Designing an antibody Fv against nitrogen regulatory protein P-II

The binder covers a mostly helical surface of nitrogen regulatory protein P-II from the Terrabacteria group. One helix presents glutamates among other charged and polar side chains, while a neighboring helix and nearby loops offer small polar groups and hydrophobic patches.

Target sequence: MELKNAKLVVIITEAAIESNIISLIKSMGIKGYTIYHGVTGEGDRGVRFGSGGLGGFGENVRIETVISSEEKAEKVMREVCEQYLNNYAGIVYATDVRVIRIEKFSKK

Starting antibody Fv: VH: EVQLQESGTELVKPGASVKISCKASGYTFTKHSMHWVKQRPEQGLEWIGYISPYVDFSKYNEKFKVKATLTADQSSSTAYMQLNSLTSEDSAVYFCKRLLNRKDGKDYWGQGTTLTVSS VL: DIELTQSPSSLSASLGGKVTITCKASQDLLRLLGWYQHKPGKGPRLLIHYISNLAPGIPSRFRGSGSGRDYSFSISNLEGGDIATYYCLQELQGWTFGGGTKLEIK

Every structure and binding outcome here is a computational prediction, not a measurement. Binder residues are labeled heavy or light, and all others belong to the target. Numbering runs sequentially along each chain. Each mutant is made from, and compared with, the best design so far, called the parent.

Mutant 1. Heavy Tyr50→Glu replaces a CDR-H2 residue that hydrogen-bonds to target Glu79 and lies against Gln83. As modeled, it appears to impair binding, and the parent stays. The antibody adopts a different pose, with heavy Glu50 hydrogen-bonding to Ser19. Repulsion from Glu79 and loss of the ring are plausible causes.

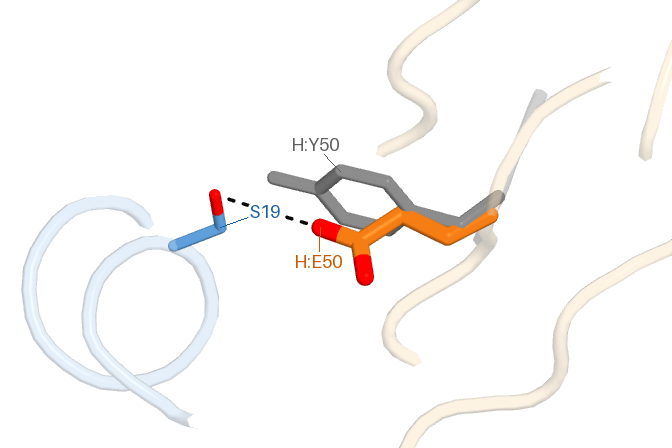
Heavy Tyr50→Glu near target Ser19, with the parent laid onto the new pose, the old side chain gray, the new one orange and the target blue. Each close-up shows one of several predicted models, with close polar atoms joined by dashes; the text counts only contacts that most of the models share.

Mutant 2. Heavy Tyr54→Ser removes a CDR-H2 ring that rests on target Arg78 and hydrogen-bonds to Glu74. The mutant is predicted to lose affinity and is set aside. Serine only grazes Arg78, although heavy Val55 now leans on that residue. The shorter side chain probably cannot cover this part of the helix.

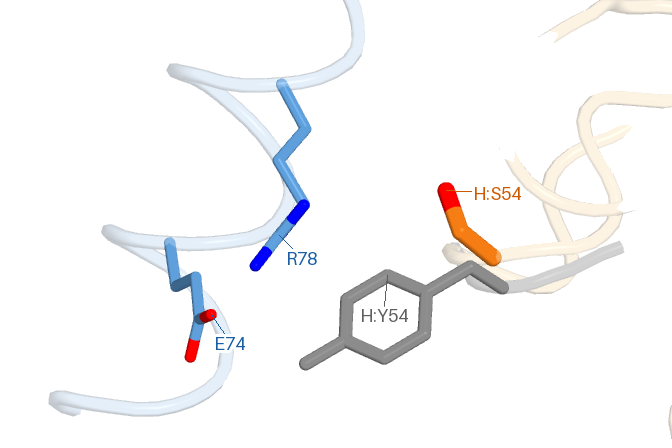
Heavy Tyr54→Ser with target Glu74 and Arg78.

Mutant 3. Heavy Leu100→Phe alters a CDR-H3 position with no stable target contact. It is likely an improvement, and the mutant becomes the parent. Phenylalanine makes no lasting contact either, and light Gln93 loses its hydrogen bonds to Asn20 and Ser23. The contacts do not explain the gain.

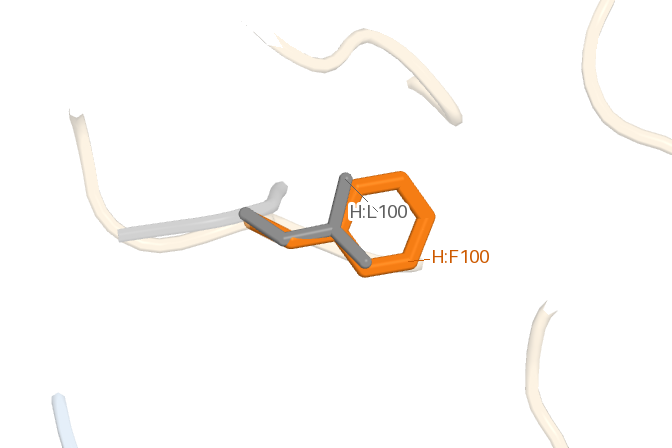
Heavy Leu100→Phe, with no target residue near enough to draw.

Mutant 4. Light Arg31→Gln changes a CDR-L1 residue lying against target Gly50. In the prediction, the mutant performs far worse than the parent and is dropped. Glutamine has no steady partner, and heavy Phe57 loses contact with Leu24. Arginine's reach or positive charge may matter here.

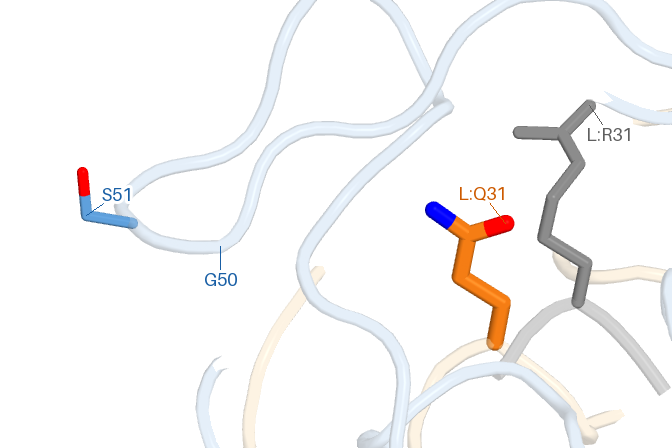
Light Arg31→Gln with target Gly50 and Ser51.

Mutant 5. Heavy Tyr50→Arg, heavy Lys59→Leu, heavy Leu99→Val and light Tyr50→Asn come together. In the parent, heavy Tyr50 engages Glu79 and Gln83, heavy Lys59 brushes Ser23, heavy Leu99 rests on Glu82, and light Tyr50 hydrogen-bonds to the Asn87 backbone. The modeled combination appears to impair binding greatly and is not kept. Heavy Arg50 forms a salt bridge with Glu79, but heavy Val99 loses Glu82, heavy Leu59 only skims Ser27, and light Asn50 hardly reaches Asn87. The losses may outweigh the salt bridge, though no single substitution can be blamed.

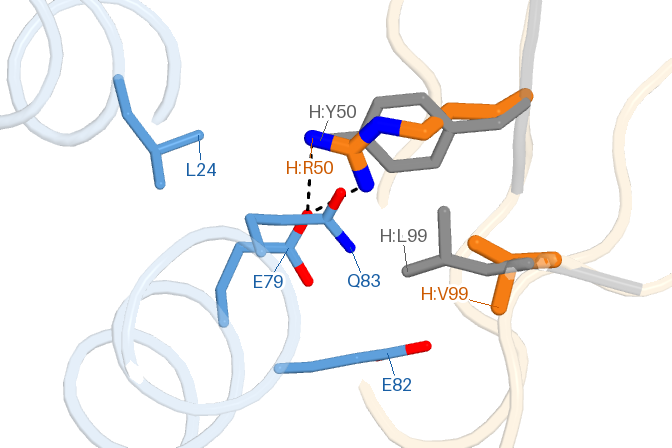
Heavy Tyr50→Arg and heavy Leu99→Val with target Leu24, Glu79, Glu82 and Gln83.

Mutant 6. Heavy Lys31→Val replaces a CDR-H1 residue in marginal contact with target Glu82. The mutant is expected to lose affinity, so the parent stands. Valine is equally peripheral, and light Gln93 regains its bond to Asn20. The contacts offer little explanation, but removing a positive charge near Glu82 may be costly.

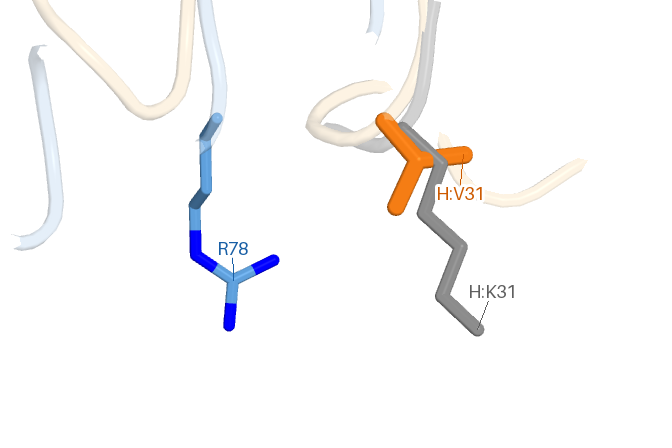
Heavy Lys31→Val with target Arg78.

Mutant 7. Light Leu30→Val shortens a CDR-L1 residue that sits against target Ala16 and Tyr88, with a backbone hydrogen bond to the latter. This is a predicted improvement and is carried forward. Valine keeps those contacts and adds Ile17, while light Gln93 bonds to Asn20. Its compact, branched shape probably fits this hydrophobic patch better.

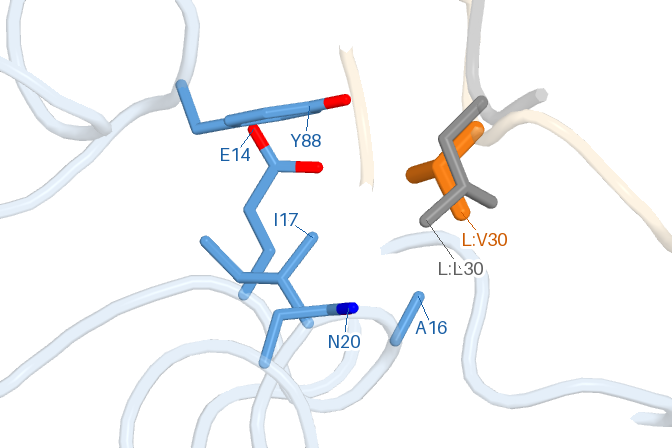
Light Leu30→Val with target Glu14, Ala16, Ile17, Asn20 and Tyr88.

Mutant 8. Light Leu29→Phe enlarges the adjacent residue, which just brushes target Tyr88. The mutant is computed to perform far worse than the parent and is discarded. Phenylalanine finds no stable contact. Heavy CDR-H3 gains backbone bonds to Asn87, but light Val30 loses Ala16, heavy Leu99 loses Glu82, and heavy Tyr54 loses its bond to Glu74. The bulky ring may distort CDR-L1 and shift the wider interface.

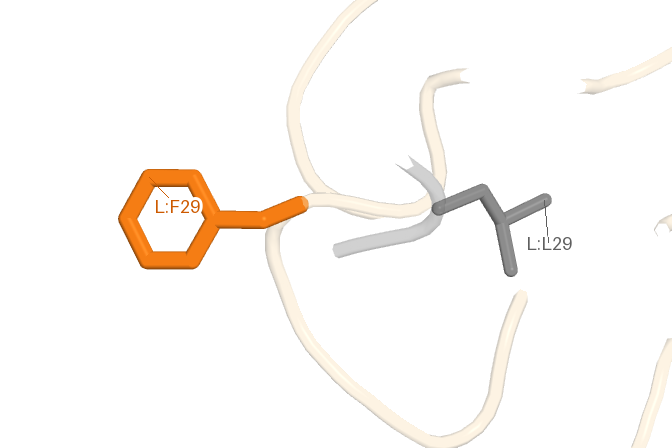
Light Leu29→Phe, with the parent laid onto the new pose and no target residue near enough to draw.

Mutant 9. Light Leu32→Gly removes a CDR-L1 side chain that contacts target Asn87 and Tyr88. In the model, it appears to leave binding about the same, and the parent is retained. Glycine only grazes Tyr88 and nearby packing thins, while heavy Arg102 gains a backbone hydrogen bond to Asn87. The leucine seems dispensable, perhaps because that bond compensates.

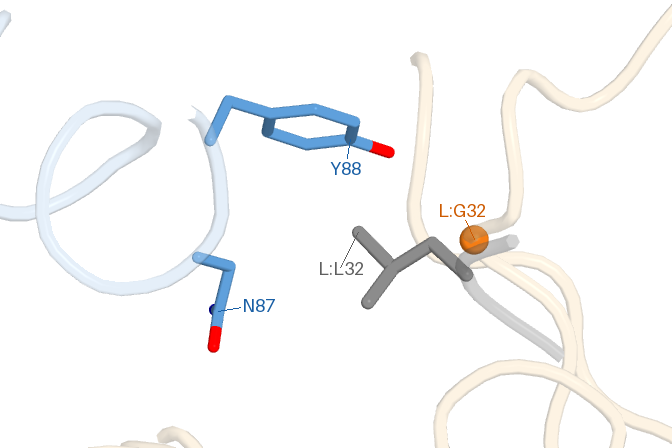
Light Leu32→Gly with target Asn87 and Tyr88.

Mutant 10. Light Tyr50→Leu changes a CDR-L2 residue that lies against target Asn87 and hydrogen-bonds to its backbone. The mutant is predicted to lose affinity and is not adopted. Leucine scarcely touches Asn87, and light Leu92 loses contact with Tyr88. A purely hydrophobic side chain may suit this polar spot poorly.

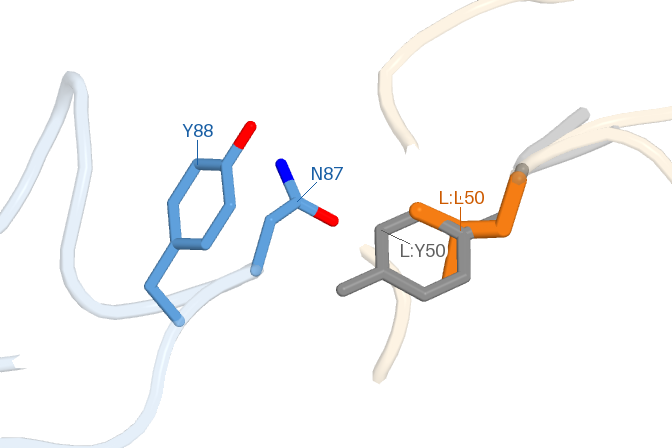
Light Tyr50→Leu with target Asn87 and Tyr88.

Mutant 11. Light Tyr50→Ser replaces the same partner of target Asn87 with a small polar residue. It is likely a wash, and the parent keeps its tyrosine. Serine makes no steady contact, so losing the tyrosine's interactions cannot alone explain the leucine result. The nature of the replacement seems to matter more.

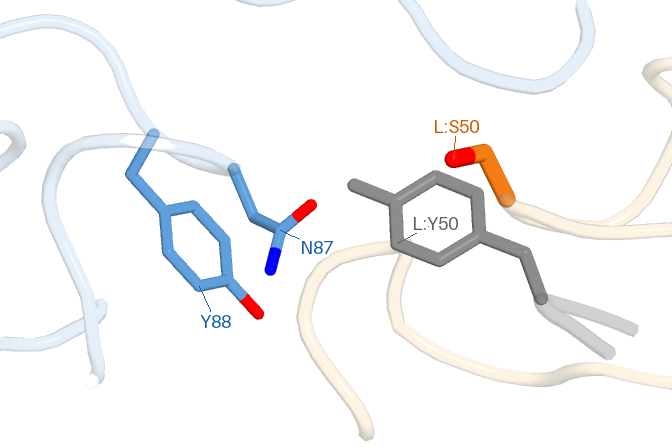
Light Tyr50→Ser with target Asn87 and Tyr88.

Mutant 12. Heavy Ser33→Tyr alters a CDR-H1 residue that hydrogen-bonds to target Gln83 and, through its backbone, to Glu82. The modeled mutant performs far worse than the parent and is dropped. No reliable pose emerges, so new contacts cannot be assigned. A large ring probably lacks room so close to the helix.

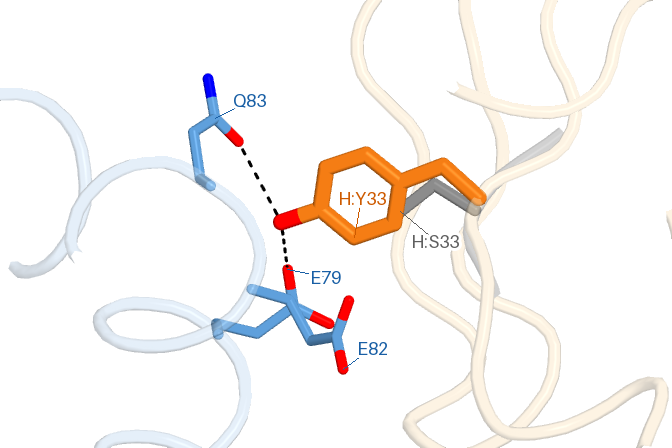
Heavy Ser33→Tyr with target Glu79, Glu82 and Gln83.

Mutant 13. Heavy Val55→Asn, heavy Asn101→His, heavy Lys103→Gln and light Leu32→Val are combined. Beforehand, heavy Val55 touches Lys75, heavy Asn101 and heavy Lys103 rest on Asn86, and light Leu32 contacts Asn87 and Tyr88. As modeled, the set appears to impair binding severely, and the parent stays. The antibody cannot be placed with confidence, which leaves the cause unresolved.

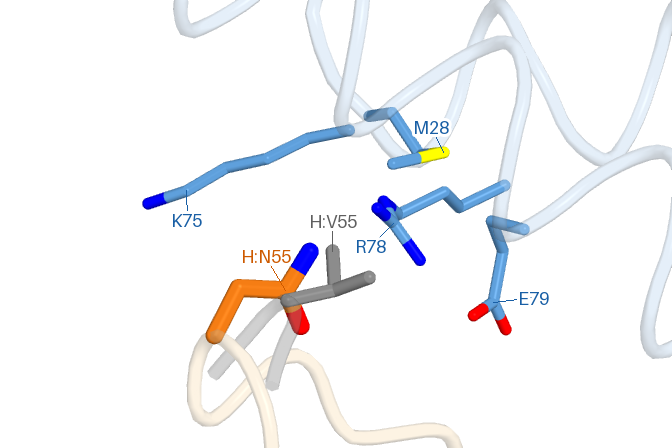
Heavy Val55→Asn, with the mutant laid onto the parent's pose beside target Met28, Lys75, Arg78 and Glu79.

Mutant 14. Light Leu32→Pro again replaces the leucine against target Asn87 and Tyr88. The mutant is expected to lose much affinity and is discarded. Proline only skims Tyr88, and light Leu92 loses that residue. Glycine has similar losses without the penalty, which suggests that proline's constrained backbone is the problem.

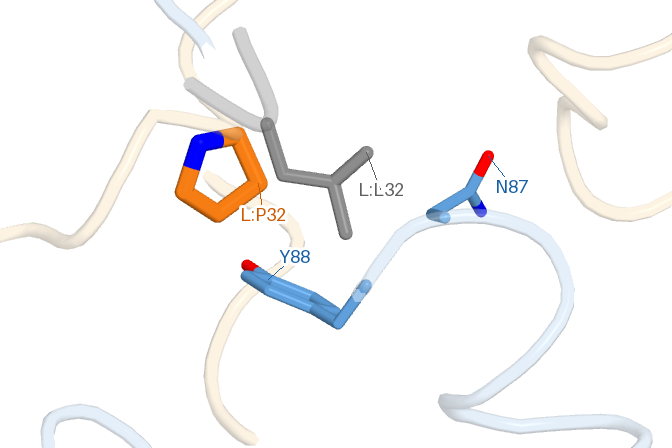
Light Leu32→Pro with target Asn87 and Tyr88.

Mutant 15. Heavy Val55→Ala, heavy Leu99→Lys, heavy Asn101→Arg and light Leu32→Gly arrive together. In the parent, heavy Val55 contacts Lys75, heavy Leu99 covers Glu82 and Gln83, heavy Asn101 touches Asn86, and light Leu32 meets Asn87 and Tyr88. The combination is likely an improvement and becomes the parent. The new heavy residues keep those partners, and heavy Arg101 adds a salt bridge with Glu82, while light Gly32 only brushes Tyr88. Heavy Thr30 gains a backbone bond to Arg78, and heavy Tyr54 moves its hydrogen bond from Glu74 to Glu79. Positive charge near Glu82 plausibly helps, but no substitution can be credited alone.

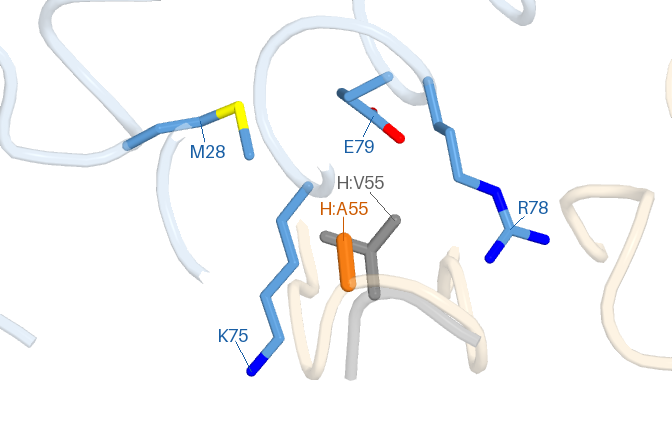
Heavy Val55→Ala with target Met28, Lys75, Arg78 and Glu79.

Mutant 16. Heavy Ser33→Ile replaces the serine that hydrogen-bonds to target Glu82 and Gln83. The mutant is predicted to perform worse than the parent and is set aside. Isoleucine touches both residues but bonds to neither, and heavy Lys99 loses contact with Glu82. Together with the tyrosine result, this suggests a need for a small polar side chain.

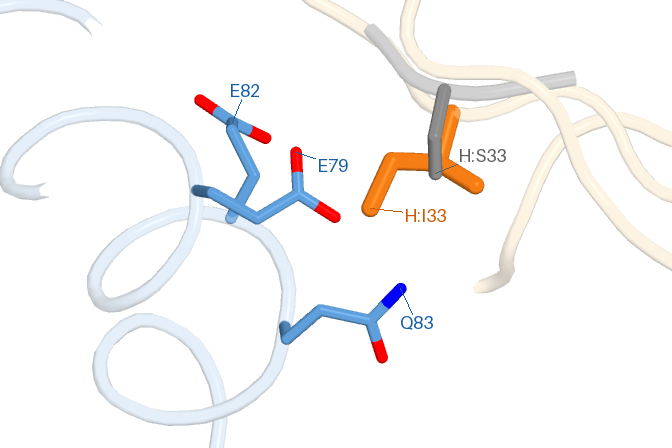
Heavy Ser33→Ile with target Glu79, Glu82 and Gln83.

Mutant 17. Heavy Tyr50→Arg, heavy Ala55→Asp, heavy Lys59→Leu and heavy Arg101→Ala are combined. In the parent, heavy Tyr50 engages Glu79 and Gln83, heavy Ala55 touches Lys75, heavy Lys59 grazes Ser23, and heavy Arg101 pairs with Glu82 and rests on Asn86. The modeled set appears to impair binding and is not kept. Heavy Arg50 forms salt bridges with Glu79 and Glu82, but heavy Ala101 loses the bridge to Glu82, heavy Asp55 brings negative charge near Glu79, and heavy Leu59 makes only glancing contacts. Repulsion and lost contacts may outweigh the gains, though the effects cannot be separated.

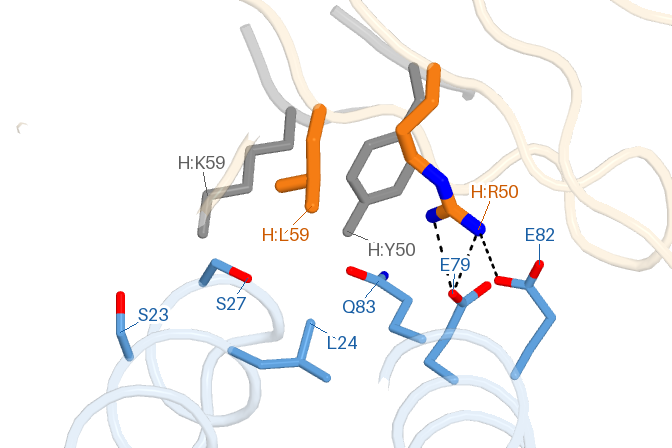
Heavy Tyr50→Arg and heavy Lys59→Leu with target Ser23, Leu24, Ser27, Glu79, Glu82 and Gln83.

The best design overall is mutant 15, predicted to be far better than the start. It carries heavy Val55→Ala, heavy Leu99→Lys, heavy Leu100→Phe, heavy Asn101→Arg, light Leu30→Val and light Leu32→Gly.

Final sequence: VH: EVQLQESGTELVKPGASVKISCKASGYTFTKHSMHWVKQRPEQGLEWIGYISPYADFSKYNEKFKVKATLTADQSSSTAYMQLNSLTSEDSAVYFCKRKFRRKDGKDYWGQGTTLTVSS VL: DIELTQSPSSLSASLGGKVTITCKASQDLVRGLGWYQHKPGKGPRLLIHYISNLAPGIPSRFRGSGSGRDYSFSISNLEGGDIATYYCLQELQGWTFGGGTKLEIK

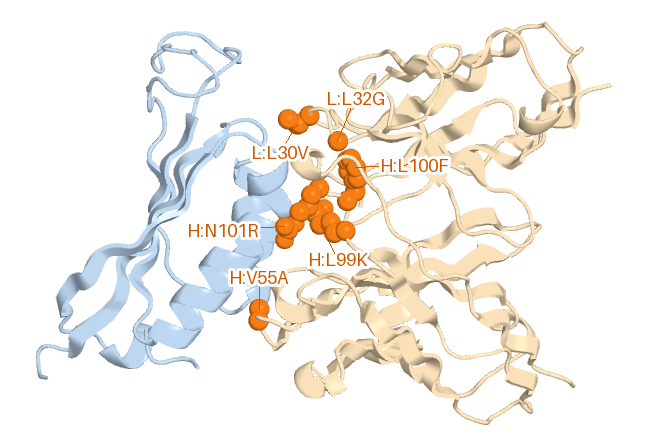
The final complex, with the target pale blue, the binder pale orange and the side chains that differ from the start as orange spheres.

Along the target helix bearing Glu79, Glu82 and Gln83, the predictions favor hydrogen-bond donors: a small serine at heavy 33 and tyrosines at heavy 50 and heavy 54. Lysine at heavy 99 and arginine at heavy 101 suit this acidic surface, although their support comes from a combined mutant. Phenylalanine is preferred at heavy 100 despite making no steady contact.

Around target Ala16, Ile17 and Tyr88, the predictions favor a compact hydrophobic valine at light 30 and arginine at light 31, which pairs with Glu14 in the final model. Heavy Ser52, heavy Phe57, heavy Arg102, light Leu92 and light Gln93 also carry the interface, but are never varied. Glycine is tolerated at light 32, as is serine at light 50.

The predictions disfavor extra bulk at heavy 33 or light 29, proline at light 32, leucine at light 50, acidic residues facing Glu79, and loss of the basic side chains at heavy 31 and light 31. They favor a new salt bridge only in a design that keeps most of the surrounding packing and hydrogen bonds.